User: The target is the Bacteriophage Mu Gp45 N-terminal domain-containing protein from Hyphomicrobiales.

Target sequence: MDNETAGKIRGIVRRATLKNIKDDGQTQTASVEVAEGVWRDDVEILQPYGFASHTPEDGALAVVLAVGSDESDLVVLPVANPSKRLGKLGEGDVGLYGRHGDRVTISDGGTIELQAGESVSIKIGGVTFVVSAEGVDITGGHVKHNGKNIGDTHIHGGVVEGSDDTDVPSN

Starting minibinder: SNGEKYSAEEIRQVREFVELLRENGYSVQEIIQIARLQIAMWEFLLNGPGAPLLTPRQRRRYQAALRFLRLMLRLAEELARQ

Backbone model:
Amino acid sequence: MDNETAGKIRGIVRRATLKNIKDDGQTQTASVEVAEGVWRDDVEILQPYGFASHTPEDGALAVVLAVGSDESDLVVLPVANPSKRLGKLGEGDVGLYGRHGDRVTISDGGTIELQAGESVSIKIGGVTFVVSAEGVDITGGHVKHNGKNIGDTHIHGGVVEGSDDTDVPSN
Amino acid sequence: SNGEKYSAEEIRQVREFVELLRENGYSVQEIIQIARLQIAMWEFLLNGPGAPLLTPRQRRRYQAALRFLRLMLRLAEELARQ
């Protein structure tokens, strides 16, 4: 076995039990049990660009790696959380999810679905589109069909104004 | 010519982790999918357009993650053939 191959063999240690996950610094970190009752604080949790999560500690299945087999240079790779995962998908489905079952899914049959227990929001600056148990609430901007305003500030021509206002929408 | 070589200790450690996933309800195919997805993500970070901006410390850490995931994939694929 040559030296390059021997160097590549090192860098794996074991599964990790995590606690005290902090996500307010330059990196996400956790406390990791490196031996029974022996903890290391501020161990970096590796997160790939473009995807981020703050995994619940309970049920997390993570691995701690000793970089270059150096026990003083530890990182965490969060692999799974089986008790919190999105299950019961059909073959071919994909999804992004949170621990309460809120999800964005793409079905093998071609449906894209957003499902949340509280709300789904689309925001650009002061313009919002919110769906919740209260219904659909659109704030800011205009609602348009083929370029024509059909929202709250729309107008109609061809009328002679009287002295009264209309009532609010009856429904 | 050059497959990755792993020590017996590394193989034992990663096999134990694969079995832990299985004990927690992950199928062998789900484990394969997890490994392949993460391998692709880390390979892109190490070899994609941002790679020259990585510090040596970042590169070593990402390479360690990739080494683990590749062994996990190999062991899961081995199980799938049984």

Expert: All structures and effects described here are computed, not measured by experiment.

User: Should I prioritize Leu20→Ala + Arg22→Ala + Gln38→Lys when choosing which binders to make?

Expert: No, predicted binding falls sharply. In the parent, meaning the best design so far, Leu20 rests against target Arg15 and Leu61, Gln38 grazes target Leu77 and Val79, and Arg22 has no lasting contact. The variant cannot be placed reliably on the target, and no single mutation can take the blame.

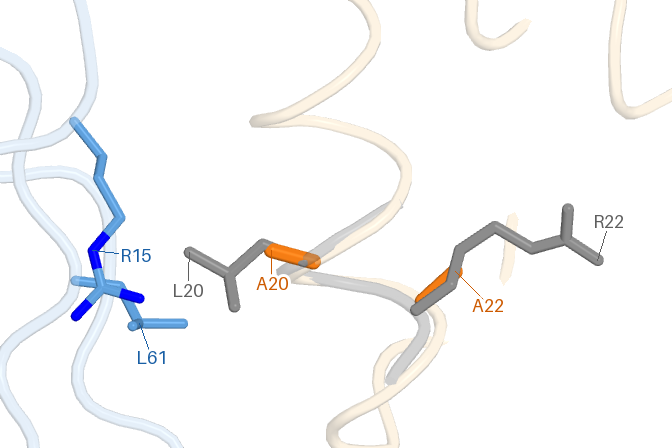
Leu20→Ala + Arg22→Ala overlaid on the parent's pose, with old side chains gray, new ones orange, and target Arg15 and Leu61 blue. Dashes in these pictures mark polar contacts in a single prediction; the text follows the consensus of the predictions, so the two can differ.

User: Is Ser7→Phe + Trp42→Leu + Ala65→Tyr bad news for binding?

Expert: Yes, modelled binding suffers badly. The parent's Trp42 lies against target Leu46 and Pro48, and its Ala65 against target Leu77, while its Ser7 has no regular partner. Leucine may cover too little surface, or tyrosine may crowd a tight spot, but the variant's pose is too uncertain to tell.

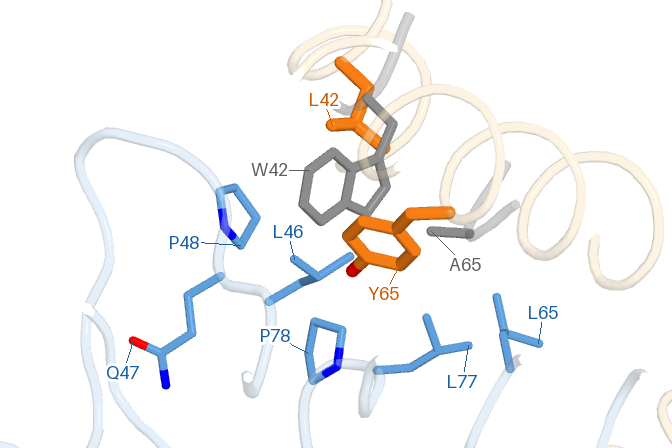
Trp42→Leu + Ala65→Tyr with target Leu46, Pro48 and Leu77.

User: Sort Leu21→Arg into a bin: stronger binder, weaker binder, or no change.

Expert: A much weaker binder, by prediction. Leu21, on the binder's first helix, meets target Leu61, and with arginine no dependable pose emerges. A charged group probably suits this hydrophobic contact poorly.

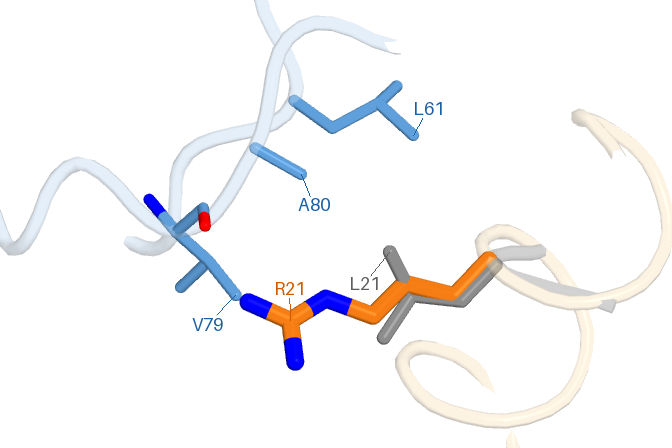
Leu21→Arg overlaid on the parent's pose, with target Leu61, Val79 and Ala80.

User: Is the Phe17→Ser variant going to bind worse?

Expert: Yes, it is expected to bind worse. Phe17 reaches from the same helix to target Arg15, Leu61 and Val79. The variant has no convincing placement, plausibly because small, polar serine cannot cover the surface the ring does.

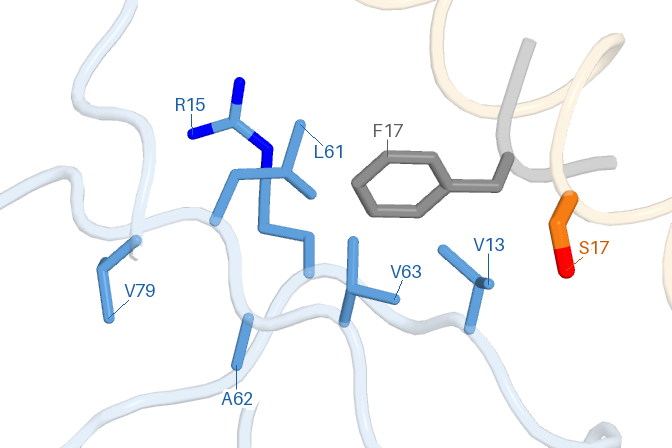
Phe17→Ser with target Arg15, Leu61 and Val79.

User: Would Leu45→Ala hurt how this binder sticks?

Expert: No, it is predicted to help a great deal, and this variant becomes the parent. Leu45, on the binder's second helix, has no consistent contact, whereas alanine settles against target Pro48, which binder Met41 leaves. Binder Gln13 gains contact with target Gly11 and a hydrogen bond to the target's Ile12 backbone, while binder Gln38 bonds to the target's Val79 backbone. The smaller side chain may let the whole binder seat more closely.

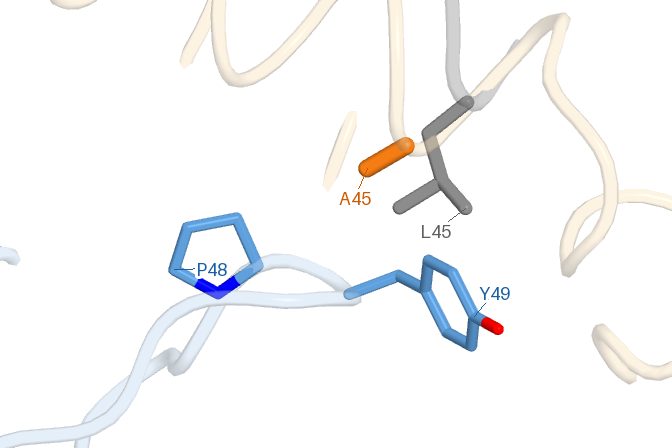
Leu45→Ala with target Pro48 and Tyr49.

User: Should I prioritize Trp42→Phe?

Expert: No, computed binding drops far below the new parent's. Trp42 spans target Leu46, Pro48 and Leu77, but phenylalanine misses Leu77. Although binder Met41 returns to target Pro48, binder Gln13 loses its added contacts and binder Glu10 leaves target Ile12. The larger indole seems to support the seating of the first helix too.

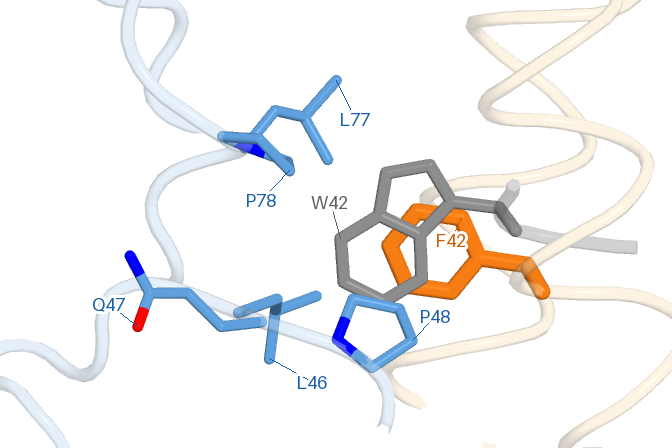
Trp42→Phe with target Leu46, Pro48 and Leu77.

User: Real talk, is Ser7→Val + Tyr26→His + Glu30→Trp bad news?

Expert: Yes, predicted binding suffers greatly. Replacing Glu30 trades a salt bridge with target Arg85 for a glancing tryptophan contact. The binder's loop residue Tyr26 touches target Ala80, Pro82 and Arg85, while histidine keeps only Pro82. Val7 loses serine's faint touch on target Ile12, and binder Asn24 leaves target Leu61 and Pro82, though binder Glu9 picks up target Ile9. The lost charge pair is a plausible cause, but this step does not isolate it.

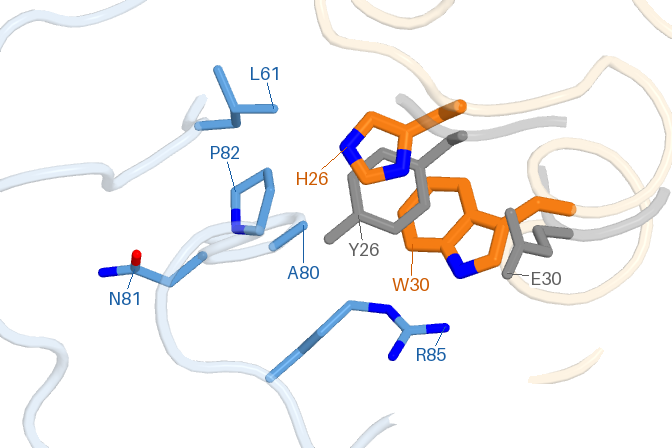
Tyr26→His + Glu30→Trp with target Ala80, Pro82 and Arg85.

User: Which bin does Leu20→Tyr go in: stronger, weaker, or no change?

Expert: Essentially no change in predicted binding, so the parent stays. Its Leu20 touches only target Arg15, and tyrosine adds target Leu61. Binder Tyr26 also reaches that leucine, but binder Phe17 leaves it and binder Asn24 leaves target Pro82. The gains and losses may simply cancel.

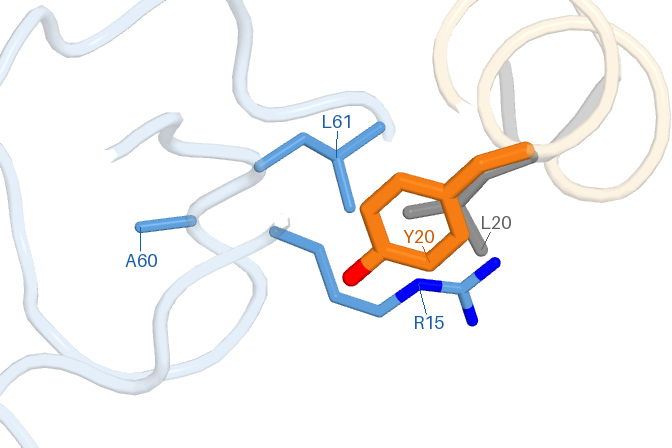
Leu20→Tyr with target Arg15, Ala60 and Leu61.

User: Will Met41→Tyr + Phe44→Arg + Leu69→Ile bind worse?

Expert: Yes, far worse in the model. The parent's Met41, Phe44 and Leu69 contact target Phe51, Tyr49 and Leu77, respectively. Added bulk, charge or branching could each disturb this largely nonpolar packing, but the variant yields no trustworthy pose to inspect.

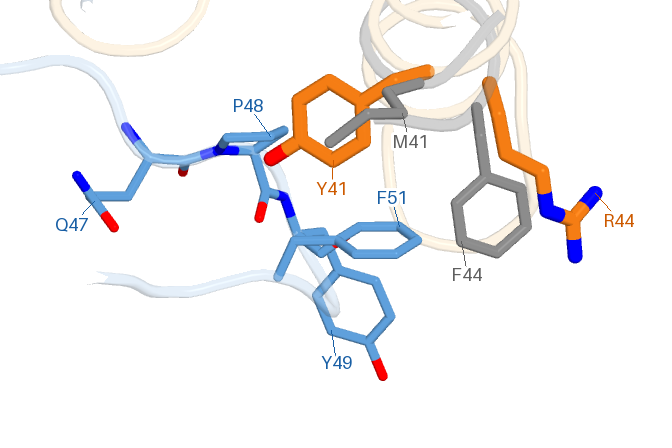
Met41→Tyr + Phe44→Arg overlaid on the parent's pose, with target Pro48, Tyr49 and Phe51.

User: Would Gln13→Gly + Ala65→Met + Leu69→Phe hurt?

Expert: Yes, it is predicted to hurt severely. The parent's Gln13 hydrogen-bonds to the target backbone at Ile12 and Val13, and its Ala65 and Leu69 both meet target Leu77. Glycine cannot make those side-chain bonds and tends to loosen helices, while the larger residues may crowd the target. Either could explain why the variant finds no clear placement.

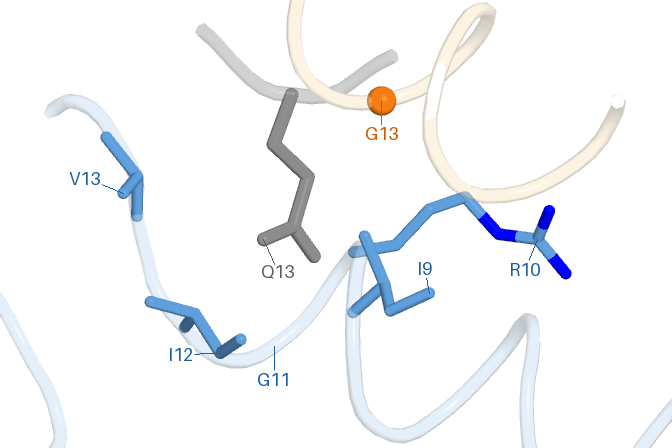
Gln13→Gly with target Gly11, Ile12 and Val13.

User: Does Phe68→Val deserve priority?

Expert: No, expected binding falls steeply. From the binder's third helix, Phe68 covers a hydrophobic patch on the target's strands: Val13, Val63, Leu65, Leu77 and Val79. Valine reaches only Leu65, and binder Gln38 loses its hydrogen bond to target Val79. Being nonpolar is apparently not enough without the ring's reach.

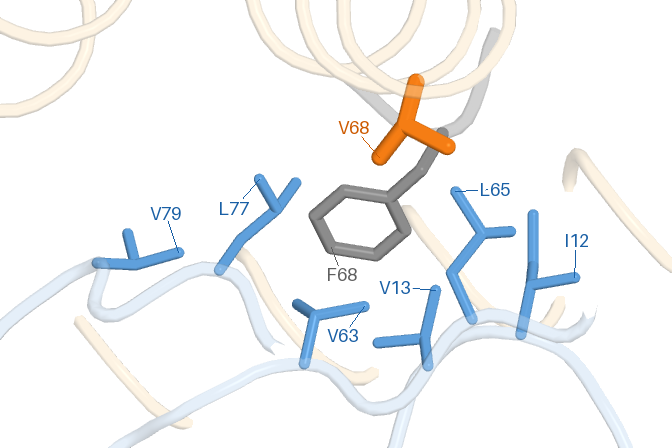
Phe68→Val with target Val13, Val63, Leu65, Leu77 and Val79.

User: Is Phe17→Gly + Asn24→Ile + Trp42→Tyr bad news?

Expert: Yes, computed binding suffers heavily. The parent's Phe17 covers target Leu61, Ala62, Val63 and Val79, its Asn24 meets target Leu61 and Pro82, and its Trp42 spans target Leu46, Pro48 and Leu77. The new contacts cannot be read reliably, but the loss fits the earlier single mutations that shrink positions 17 and 42.

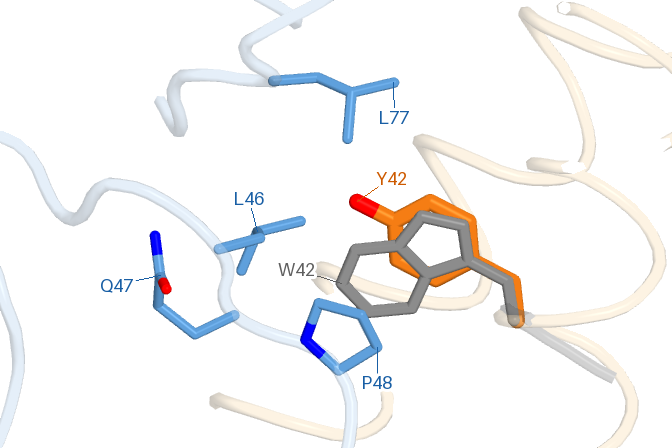
Trp42→Tyr overlaid on the parent's pose, with target Leu46, Pro48 and Leu77.

User: Sort Leu20→Tyr + Asn24→Glu + Tyr26→Leu: stronger, weaker, or no change.

Expert: A stronger binder, by prediction, and all three mutations pass into the new parent. Tyr20 keeps target Arg15 and adds target Leu61. Glu24 keeps target Leu61 but drops Pro82, and Leu26 keeps target Pro82 but drops Ala80 and Arg85. Binder Phe17 and Phe44 leave target Leu61 and Tyr49, respectively, so the contacts do not readily explain the gain. Since Leu20→Tyr alone is neutral, the other mutations probably contribute, perhaps in combination with it.

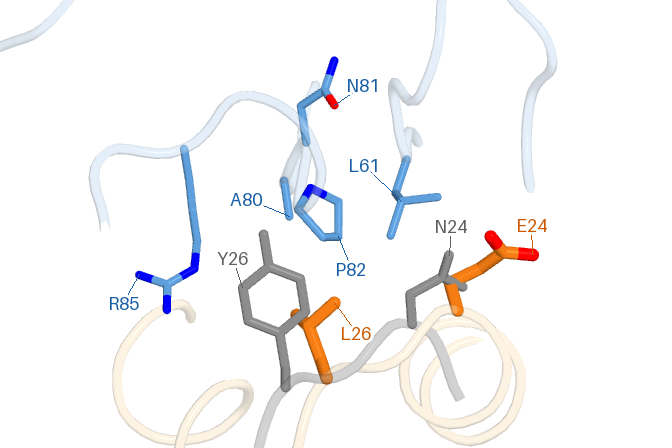
Asn24→Glu + Tyr26→Leu with target Leu61, Ala80, Pro82 and Arg85.

User: Is Tyr20→Glu + Glu24→Val + Ile34→Leu going to bind worse?

Expert: Yes, predicted binding is much worse. The parent's Tyr20 lies against target Arg15 and Leu61, its Glu24 shares that leucine, and its Ile34 skims target Val79 and Ala80. The variant's position is unresolved. Losing the ring may matter, and offering glutamate near the target's arginine does not rescue this combination.

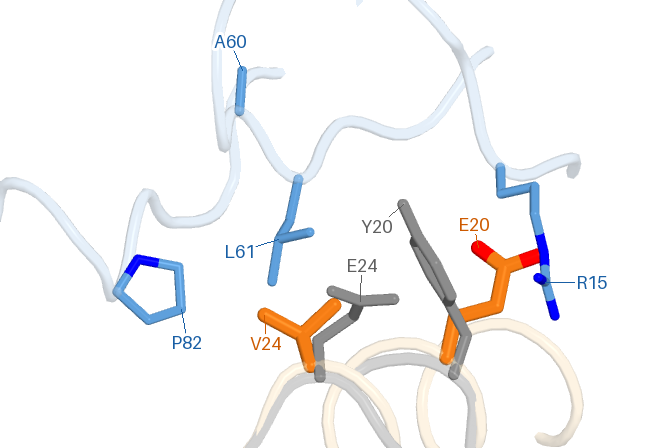
Tyr20→Glu + Glu24→Val overlaid on the parent's pose, with target Arg15, Leu61 and Pro82.

User: Would Tyr20→Trp hurt how it sticks?

Expert: No, no real effect is predicted, and the parent keeps tyrosine. Both rings rest on target Arg15 and Leu61, so the extra bulk seems to add nothing useful.

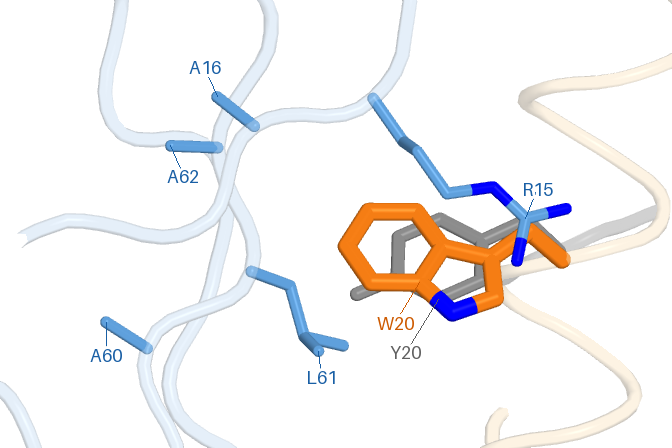
Tyr20→Trp with target Arg15 and Leu61.

User: Which design comes out best overall?

Expert: The one carrying Leu20→Tyr + Asn24→Glu + Tyr26→Leu + Leu45→Ala. It is predicted to bind far better than the start, with a confidently modelled interface.

Its sequence: SNGEKYSAEEIRQVREFVEYLREEGLSVQEIIQIARLQIAMWEFALNGPGAPLLTPRQRRRYQAALRFLRLMLRLAEELARQ

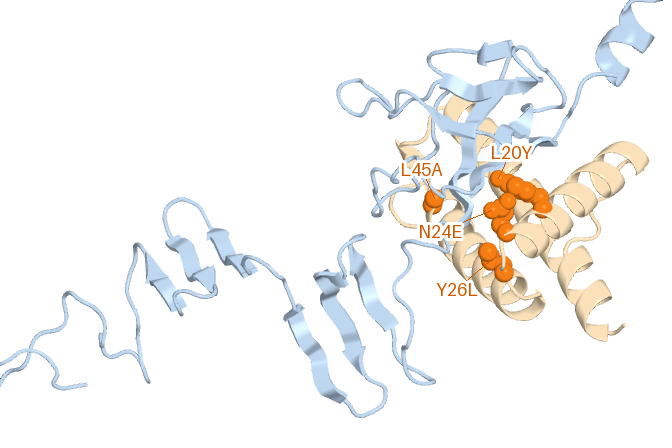
The whole final complex, with the target pale blue, the binder pale orange, and side chains that differ from the start as orange spheres.

User: What does this target want from a binder?

Expert: The predictions favor large aromatic side chains over its hydrophobic surface: binder Phe68 on target Val13, Val63, Leu65 and Leu77, binder Trp42 on target Leu46, Pro48 and Leu77, and binder Phe17 around target Val63 and Val79. They also favor nonpolar binder Leu21 against target Leu61, and small binder Ala45 beside target Pro48. Single mutations support each of these.

Binder position 20 accepts leucine, tyrosine or tryptophan, and tyrosine there is favored as a set with Glu24 and Leu26. The best model also keeps polar contacts that no step tests alone: binder Gln13 and Gln38 hydrogen-bond to the target backbone, binder Glu30 pairs with target Arg85, and binder Arg61 with target Glu44 and Asp73.

On the binder, the predictions argue against shrinking the aromatics at 17, 42 and 68, putting arginine at 21, or restoring leucine's bulk at 45.